# Nanobody replacements against a CheW-like protein

The target is a CheW-like domain-containing protein from Cyanophyceae, or possibly one domain of it.

Target sequence: MQVKSLTAYKFHSSQIVYLEYENARLYGEVIEFVESRQVCWVRPLILAVPAIGSDLLPLISLENLTLYDLRQGADLLLPACLFQEAIDSEVIPLLVELNNPETQLVSKADTHQQLRHFINQVWEAYKSEFQAS

Starting nanobody: QVQLQESGGGLVQAGGSLRLSCAASGSTSNILVMGWYRQAPGKEREFVATILFTGGTKYADSVKGRFTISRDNAKNTVYLQMNSLKPEDTAVYYCAVSERPLIMDSGYYDYWGQGTQVTVSS

Modelled complex:
Amino acid sequence: MQVKSLTAYKFHSSQIVYLEYENARLYGEVIEFVESRQVCWVRPLILAVPAIGSDLLPLISLENLTLYDLRQGADLLLPACLFQEAIDSEVIPLLVELNNPETQLVSKADTHQQLRHFINQVWEAYKSEFQAS
Amino acid sequence: QVQLQESGGGLVQAGGSLRLSCAASGSTSNILVMGWYRQAPGKEREFVATILFTGGTKYADSVKGRFTISRDNAKNTVYLQMNSLKPEDTAVYYCAVSERPLIMDSGYYDYWGQGTQVTVSS
Repeated sequence: MQVKSLTAYKFHSSQIVYLEYENARLYGEVIEFVESRQVCWVRPLILAVPAIGSDLLPLISLENLTLYDLRQGADLLLPACLFQEAIDSEVIPLLVELNNPETQLVSKADTHQQLRHFINQVWEAYKSEFQAS
Repeated sequence: QVQLQESGGGLVQAGGSLRLSCAASGSTSNILVMGWYRQAPGKEREFVATILFTGGTKYADSVKGRFTISRDNAKNTVYLQMNSLKPEDTAVYYCAVSERPLIMDSGYYDYWGQGTQVTVSS
């Protein structure tokens, strides 16, 4: 099944979710799930981009990821079908790395550009799955 | 087609209060989110507050505790109660509405009001 069936998705406030596109993952916290419109208000946490490769392993090794700290950026209001539940063992190491004072973080400007780029790619792919109205 | 009509702007002394209103009219049944943004001269438009049609709210850190967004669902009207105003709150305040999913920055709302000037004198 390409997407979970057309039945409604369910998410809870404070739940951690991710959106995956072309081996990159955006992790975020659900602020509110709007069931009647099937959209999620998500506060981004992390964009994780793996090293170049077509068959990358799950996001297990920090050495093979570029992490973008999204916690100071804009919130997202996106279709719920784009998100999946994140598991703690996947998210916690990434958050620890972002909070490590010895970590050299990508600049805010570069981070903003990467987020916009990622979301634009997702949106273009998402539009192809729905009828133009 | 959604039309937005803003009101309530003006001149006020620091420490004072204003209440902005934004009424949405036209084809309003699909409105998902309404919000307020502001733009001071020479600066980029910045987020102030939003409210989903279900009542969920978010505020910019710079206004949290001083501003309150609320909505009259029957009238498709959003309000921004602005208390304890500071000179740095001086800006044109814009109402914005979206019927579609979006990234919450200034480029992505479907409809915008013309703006109302708020001036806070010291």

The target's site includes strand residues Glu32, Val39, Trp41 and Leu76 to Pro79, loop residue Asp75, and helical residues Arg37, His112, Arg116 and Trp123. Numbering is sequential along each chain, with no antibody scheme.

All structures and outcomes here come from computational prediction and are not measurements. Each mutant is built from, and compared with, the best nanobody so far, called the reference.

## Gly56Ser, Ile103Met

How do these CDR2 and CDR3 replacements fare?

The mutant ranks better than the start and becomes the reference. Ser56 hydrogen-bonds to target Glu32 and rests against Trp41, both of which glycine only grazes. Met103 keeps target Leu76 and trades Ile119 for Ala74, Leu115 and Arg116. Either replacement could explain the gain.

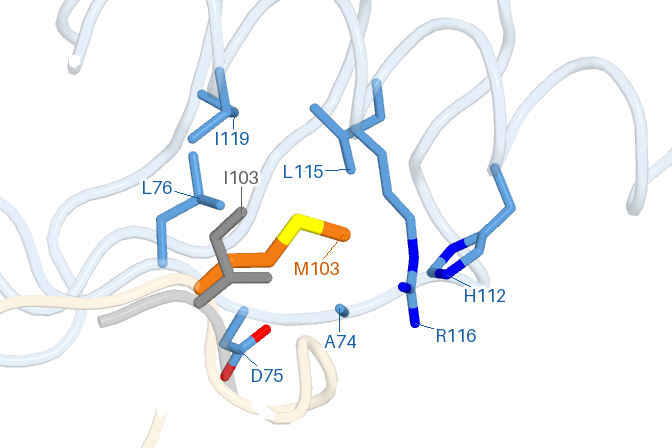
Ile103Met near target Leu76, Leu115 and Arg116, with the old side chain gray, the new orange and target residues blue. The close-ups each come from a single predicted structure, whose polar contacts are dashed; only those that persist from model to model count as bonds in the text.

## Thr57Lys, Leu102Tyr, Ser106Asn

What follows from a CDR2 lysine and two CDR3 replacements?

This mutant scores far below the reference, and cannot be placed reliably on the target. Thr57 and Ser106 are peripheral, whereas Leu102 pairs its backbone with target Leu77, making the bulky tyrosine a plausible suspect.

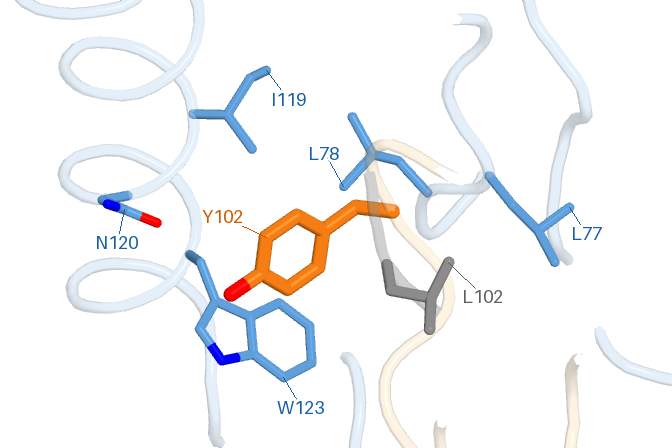
Leu102Tyr beside target Leu77, Leu78 and Trp123.

## Leu102Tyr, Ser106Glu

How does that tyrosine do with glutamate nearby in CDR3?

The pair ranks far worse, with no dependable complex. The shared tyrosine may disturb backbone pairing with target Leu77, although it is never tested alone.

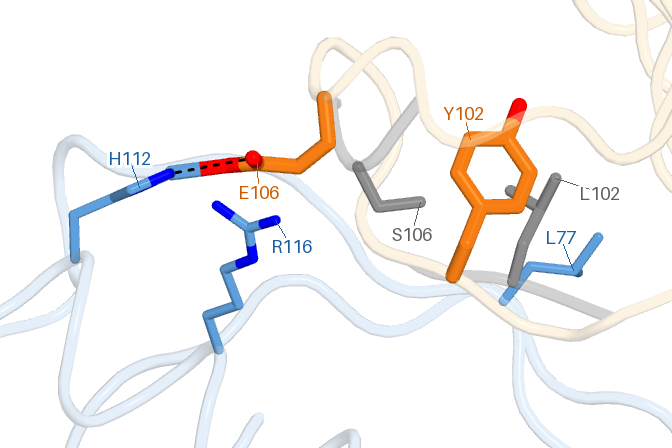
Leu102Tyr and Ser106Glu with target Leu77, His112 and Arg116.

## Leu52Met, Pro101Ala, Leu102Tyr

What if a CDR2 methionine and a neighbouring alanine accompany the tyrosine?

The mutant underperforms in silico. Tyr102 retains the backbone bond here, and Met52 adds target Val34. Ala101 loses proline's contacts with target Pro79 and Trp123, a possible cost even though binder Arg100 now reaches that tryptophan.

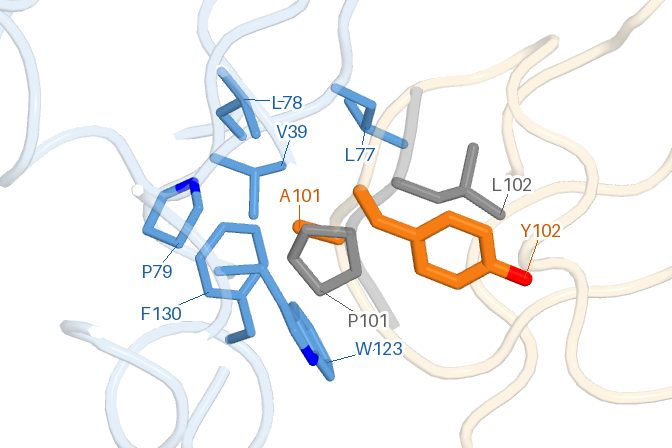
Pro101Ala and Leu102Tyr near target Leu77, Pro79 and Trp123.

## Leu32Lys, Leu52Ile, Phe53Lys

Do lysines in CDR1 and CDR2, plus an isoleucine, suit the site?

They are predicted to be strongly deleterious, and no reliable arrangement emerges. The original residues together cover target Val34, Arg37, Trp41 and Leu77. The lysines may sacrifice hydrophobic packing while repelling that arginine.

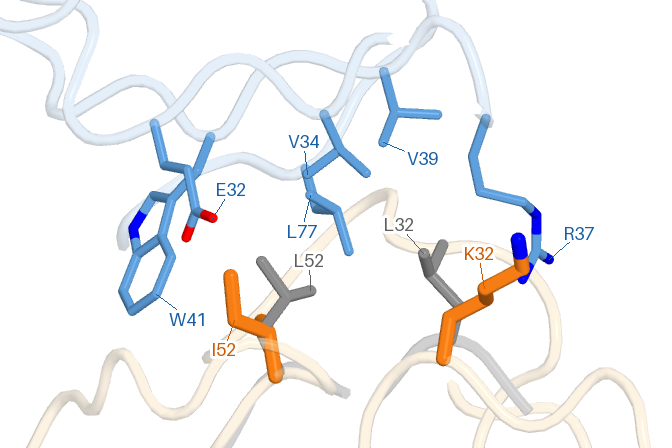
Leu52Ile and Leu32Lys, overlaid on the reference pose, near target Arg37, Trp41 and Leu77.

## Ser56Ala, Lys58Arg, Leu102Met

What do three conservative replacements across CDR2 and CDR3 do?

Together they rank far worse, leaving the binding geometry uncertain. Alanine lacks the hydroxyl that bonds to target Glu32. Arginine may fit less well than Lys58, which forms a salt bridge with target Asp75 close to the positive Arg43.

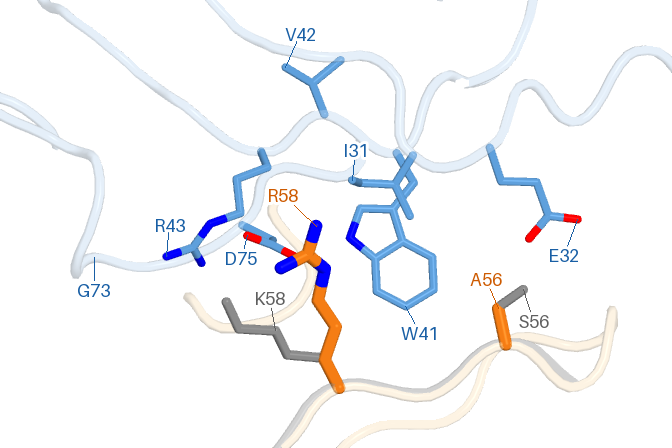
Lys58Arg and Ser56Ala, overlaid on the reference pose, near target Glu32, Arg43 and Asp75.

## Asn30Gln, Ser56Phe, Leu102Met

How does one replacement in each CDR compare?

The mutant falls far below the reference, without a trustworthy placement. Asn30 makes a backbone hydrogen bond with target Arg37. Phenylalanine cannot reproduce serine's bond to target Glu32 and might crowd Trp41.

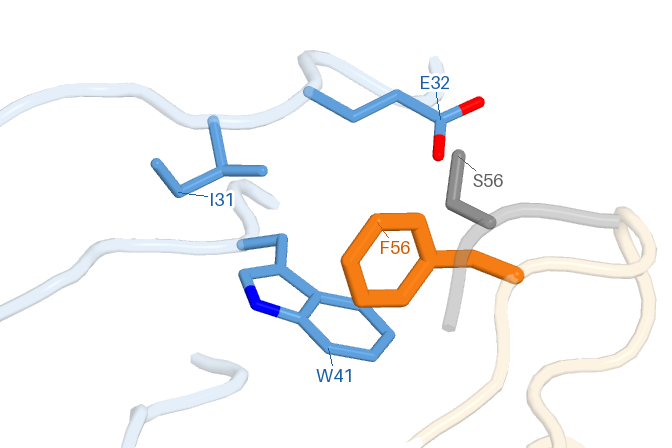
Ser56Phe beside target Glu32 and Trp41.

## Val33Gln, Leu52Val

What comes of a polar residue in CDR1 and a shorter one in CDR2?

The pair underperforms heavily in silico, and its contacts cannot be assigned. Both original residues lie against target Leu77, so the replacements may erode a hydrophobic patch.

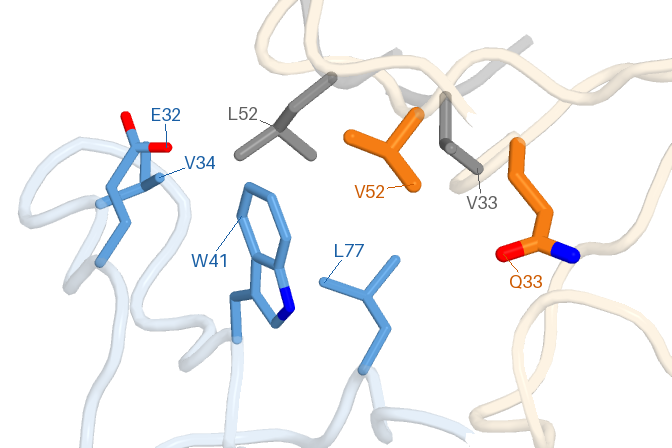
Leu52Val and Val33Gln near target Trp41 and Leu77.

## Ile31Leu, Leu52Met, Tyr108His

Where do two hydrophobic swaps and a CDR3 histidine rank?

They rank worse. His108 gains a hydrogen bond to target Asn120, and position 31 stays peripheral. However, Met52 loses target Trp41 and binder Asn30 loses its bond to target Arg37, perhaps outweighing that gain.

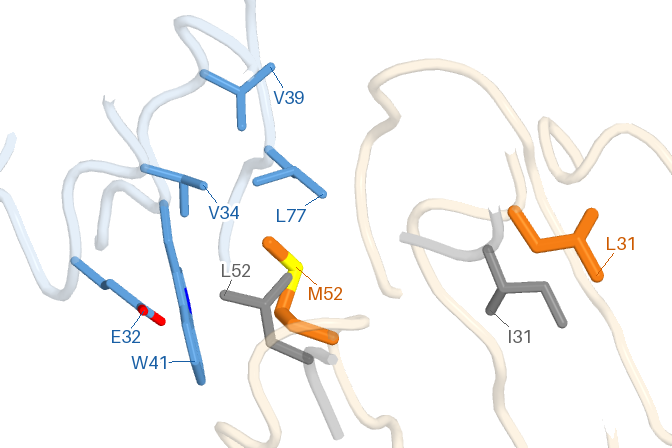
Leu52Met and Ile31Leu with target Val34, Trp41 and Leu77.

## Leu32Phe, Pro101Trp

How do larger aromatic side chains perform in CDR1 and CDR3?

The mutant scores below the reference. Both positions keep their partners, while Phe32 adds target Val39 and Trp101 adds target Ile119. These contacts do not explain the decline.

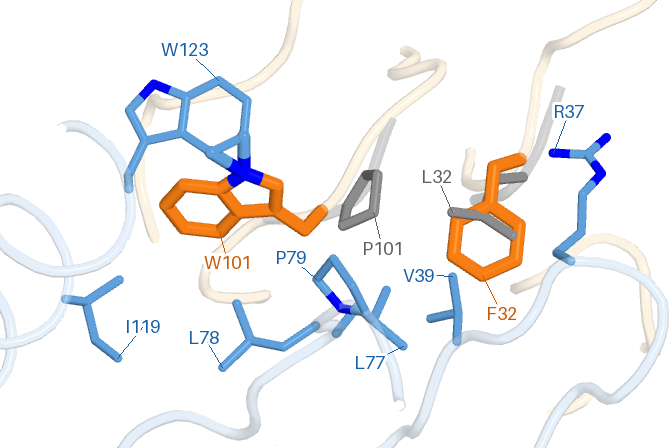
Pro101Trp and Leu32Phe near target Val39, Ile119 and Trp123.

## Leu102Ile, Asp105Gly

What is the effect of isoleucine and glycine in CDR3?

The combination is predicted to be deleterious. Ile102 preserves backbone pairing with target Leu77, but Gly105 largely gives up target Ala74. Glycine may also loosen the loop.

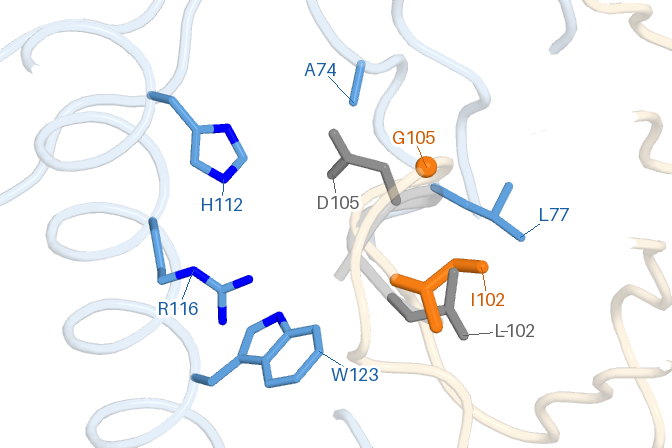
Leu102Ile and Asp105Gly with target Ala74 and Leu77.

## Asn30Asp, Leu52Tyr

How about an acid in CDR1 and a ring in CDR2?

This mutant ranks far worse and yields no credible complex. Tyrosine may be too large for leucine's place against target Trp41 and Leu77. What aspartate does near target Arg37 remains unknown.

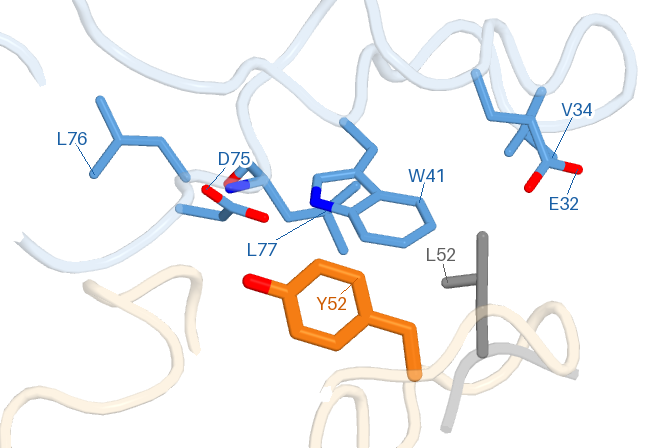
Leu52Tyr beside target Trp41 and Leu77.

## Ile31Val, Thr57Gln, Asp105Tyr

What happens when lightly engaged positions change in all three CDRs?

The result lies far below the reference, with its geometry unresolved. Ile31 and Thr57 only brush the target, and Asp105 leans on target Ala74. These modest contacts offer no clear explanation.

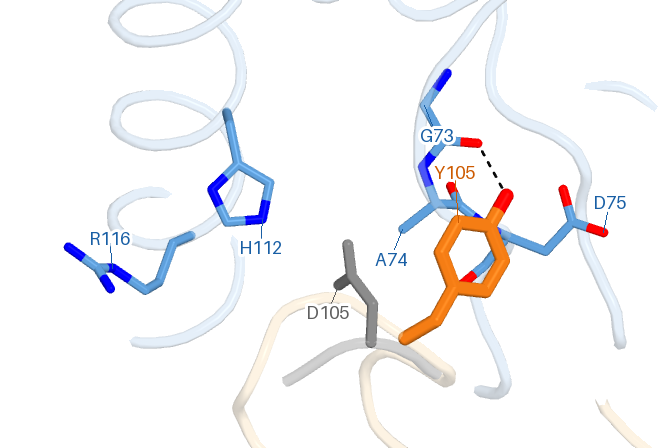
Asp105Tyr near target Ala74, His112 and Arg116.

## Ile31Arg, Leu102Phe

How do a CDR1 arginine and a CDR3 phenylalanine fare?

They underperform severely in silico, giving no dependable placement. The new charge could repel target Arg37, while the ring might disturb backbone pairing with target Leu77.

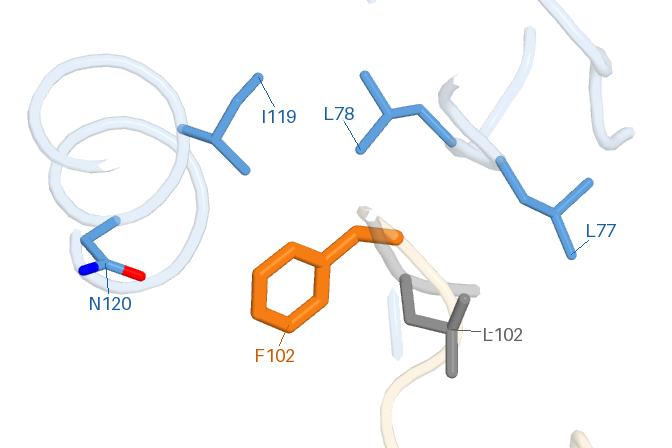
Leu102Phe beside target Leu77, Leu78 and Ile119.

## Ser56Asp, Glu99Arg, Asp105Glu

What does redistributing charge across CDR2 and CDR3 bring?

The mutant ranks far worse, and its contacts are uncertain. In the reference, Glu99 has a backbone hydrogen bond with target Arg37, and Ser56 bonds to target Glu32. Aspartate at 56 would bring two acids together, a plausible penalty.

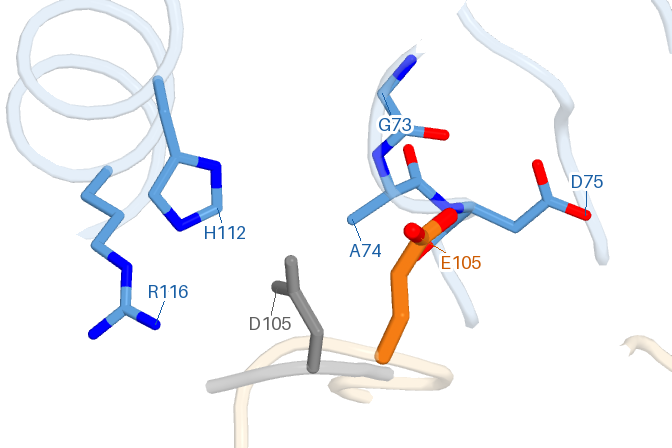
Asp105Glu, overlaid on the reference pose, near target Ala74, His112 and Arg116.

## Phe53Glu, Glu99Arg, Arg100Phe

How does Glu99Arg do with a CDR2 acid and an adjacent phenylalanine?

This mutant outperforms the reference in silico and takes its place. Glu53 forms a salt bridge with target Arg37, giving up phenylalanine's contact with Val34. Whereas Arg100 has no steady partner, Phe100 meets the hydrophobic target residues Val39, Pro79 and Trp123.

Binder positions 30 and 99 lose their bonds to target Arg37. Pro101 shifts from target Leu78 and Pro79 to Leu77, and Leu102 gains target Trp123. The charge pairing and new packing probably outweigh the losses, though no replacement is isolated.

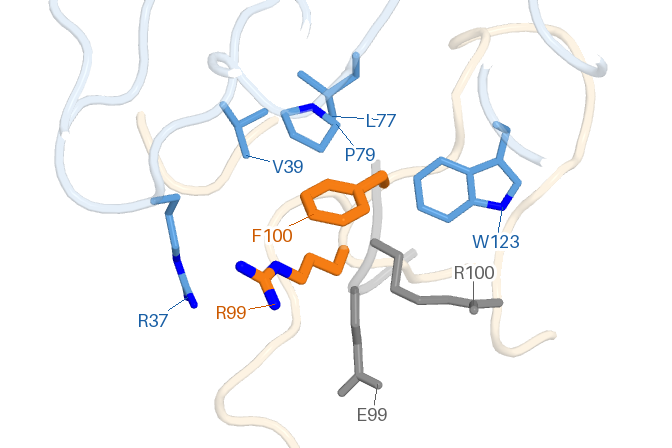
Arg100Phe and Glu99Arg near target Arg37, Val39, Pro79 and Trp123.

## Ser29Arg, Phe100Leu, Asp105Glu

What results from a CDR1 arginine with leucine and glutamate in CDR3?

The set is predicted to be beneficial and is carried forward. Leu100 keeps phenylalanine's partners and adds target Leu77. Longer than aspartate, Glu105 leaves target Ala74 for a hydrogen bond to His112 and a salt bridge with Arg116. These gains may offset position 29 losing its backbone bond to target Arg37, and Met103 losing target Ala74.

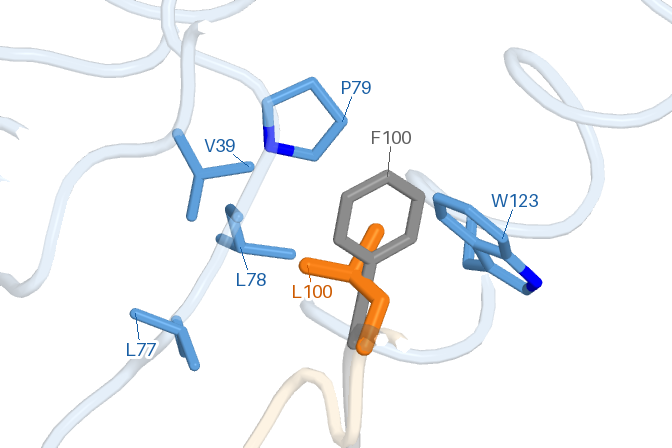
Phe100Leu among target Val39, Leu77, Pro79 and Trp123.

## What this target wants from a binder

The best design ranks far better than the start, with a moderately confident predicted interface. It carries Ser29Arg, Phe53Glu, Gly56Ser, Glu99Arg, Arg100Leu, Ile103Met and Asp105Glu.

Final sequence: QVQLQESGGGLVQAGGSLRLSCAASGSTRNILVMGWYRQAPGKEREFVATILETGSTKYADSVKGRFTISRDNAKNTVYLQMNSLKPEDTAVYYCAVSRLPLMMESGYYDYWGQGTQVTVSS

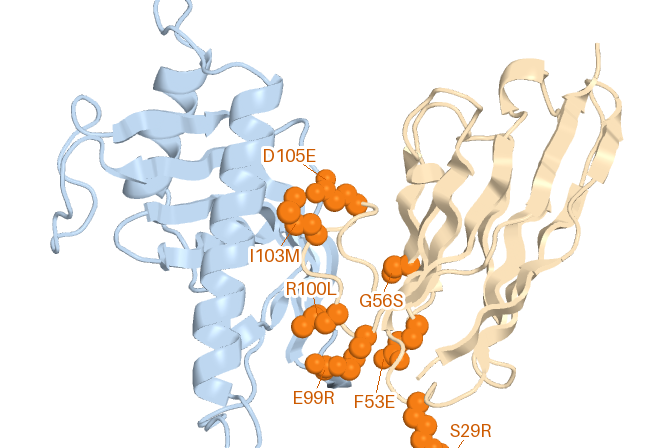
The final complex, with the target pale blue, the binder pale orange and side chains that differ from the start as orange spheres.

The predictions favor a hydrophobic CDR3 stretch. Binder Leu102 and Met104 pair their backbones with target Leu77 and Asp75, Leu100 covers target Val39, Pro79 and Trp123, and Met103 reaches target Leu115 and Ile119. Binder Leu32 and Leu52 extend the packing over target Leu77 and Trp41.

Around this core, they favor complementary polar groups: binder Thr54 and Ser56 for target Glu32, Lys58 for target Asp75, and glutamates at 53 and 105 for target Arg37 and Arg116.

They argue against replacing binder Leu52, Leu102 or Ser56, since every mutant doing so ranks worse. That evidence comes entirely from combinations, which can mislead: Glu99Arg and Asp105Glu appear both in a far worse mutant and in the best design.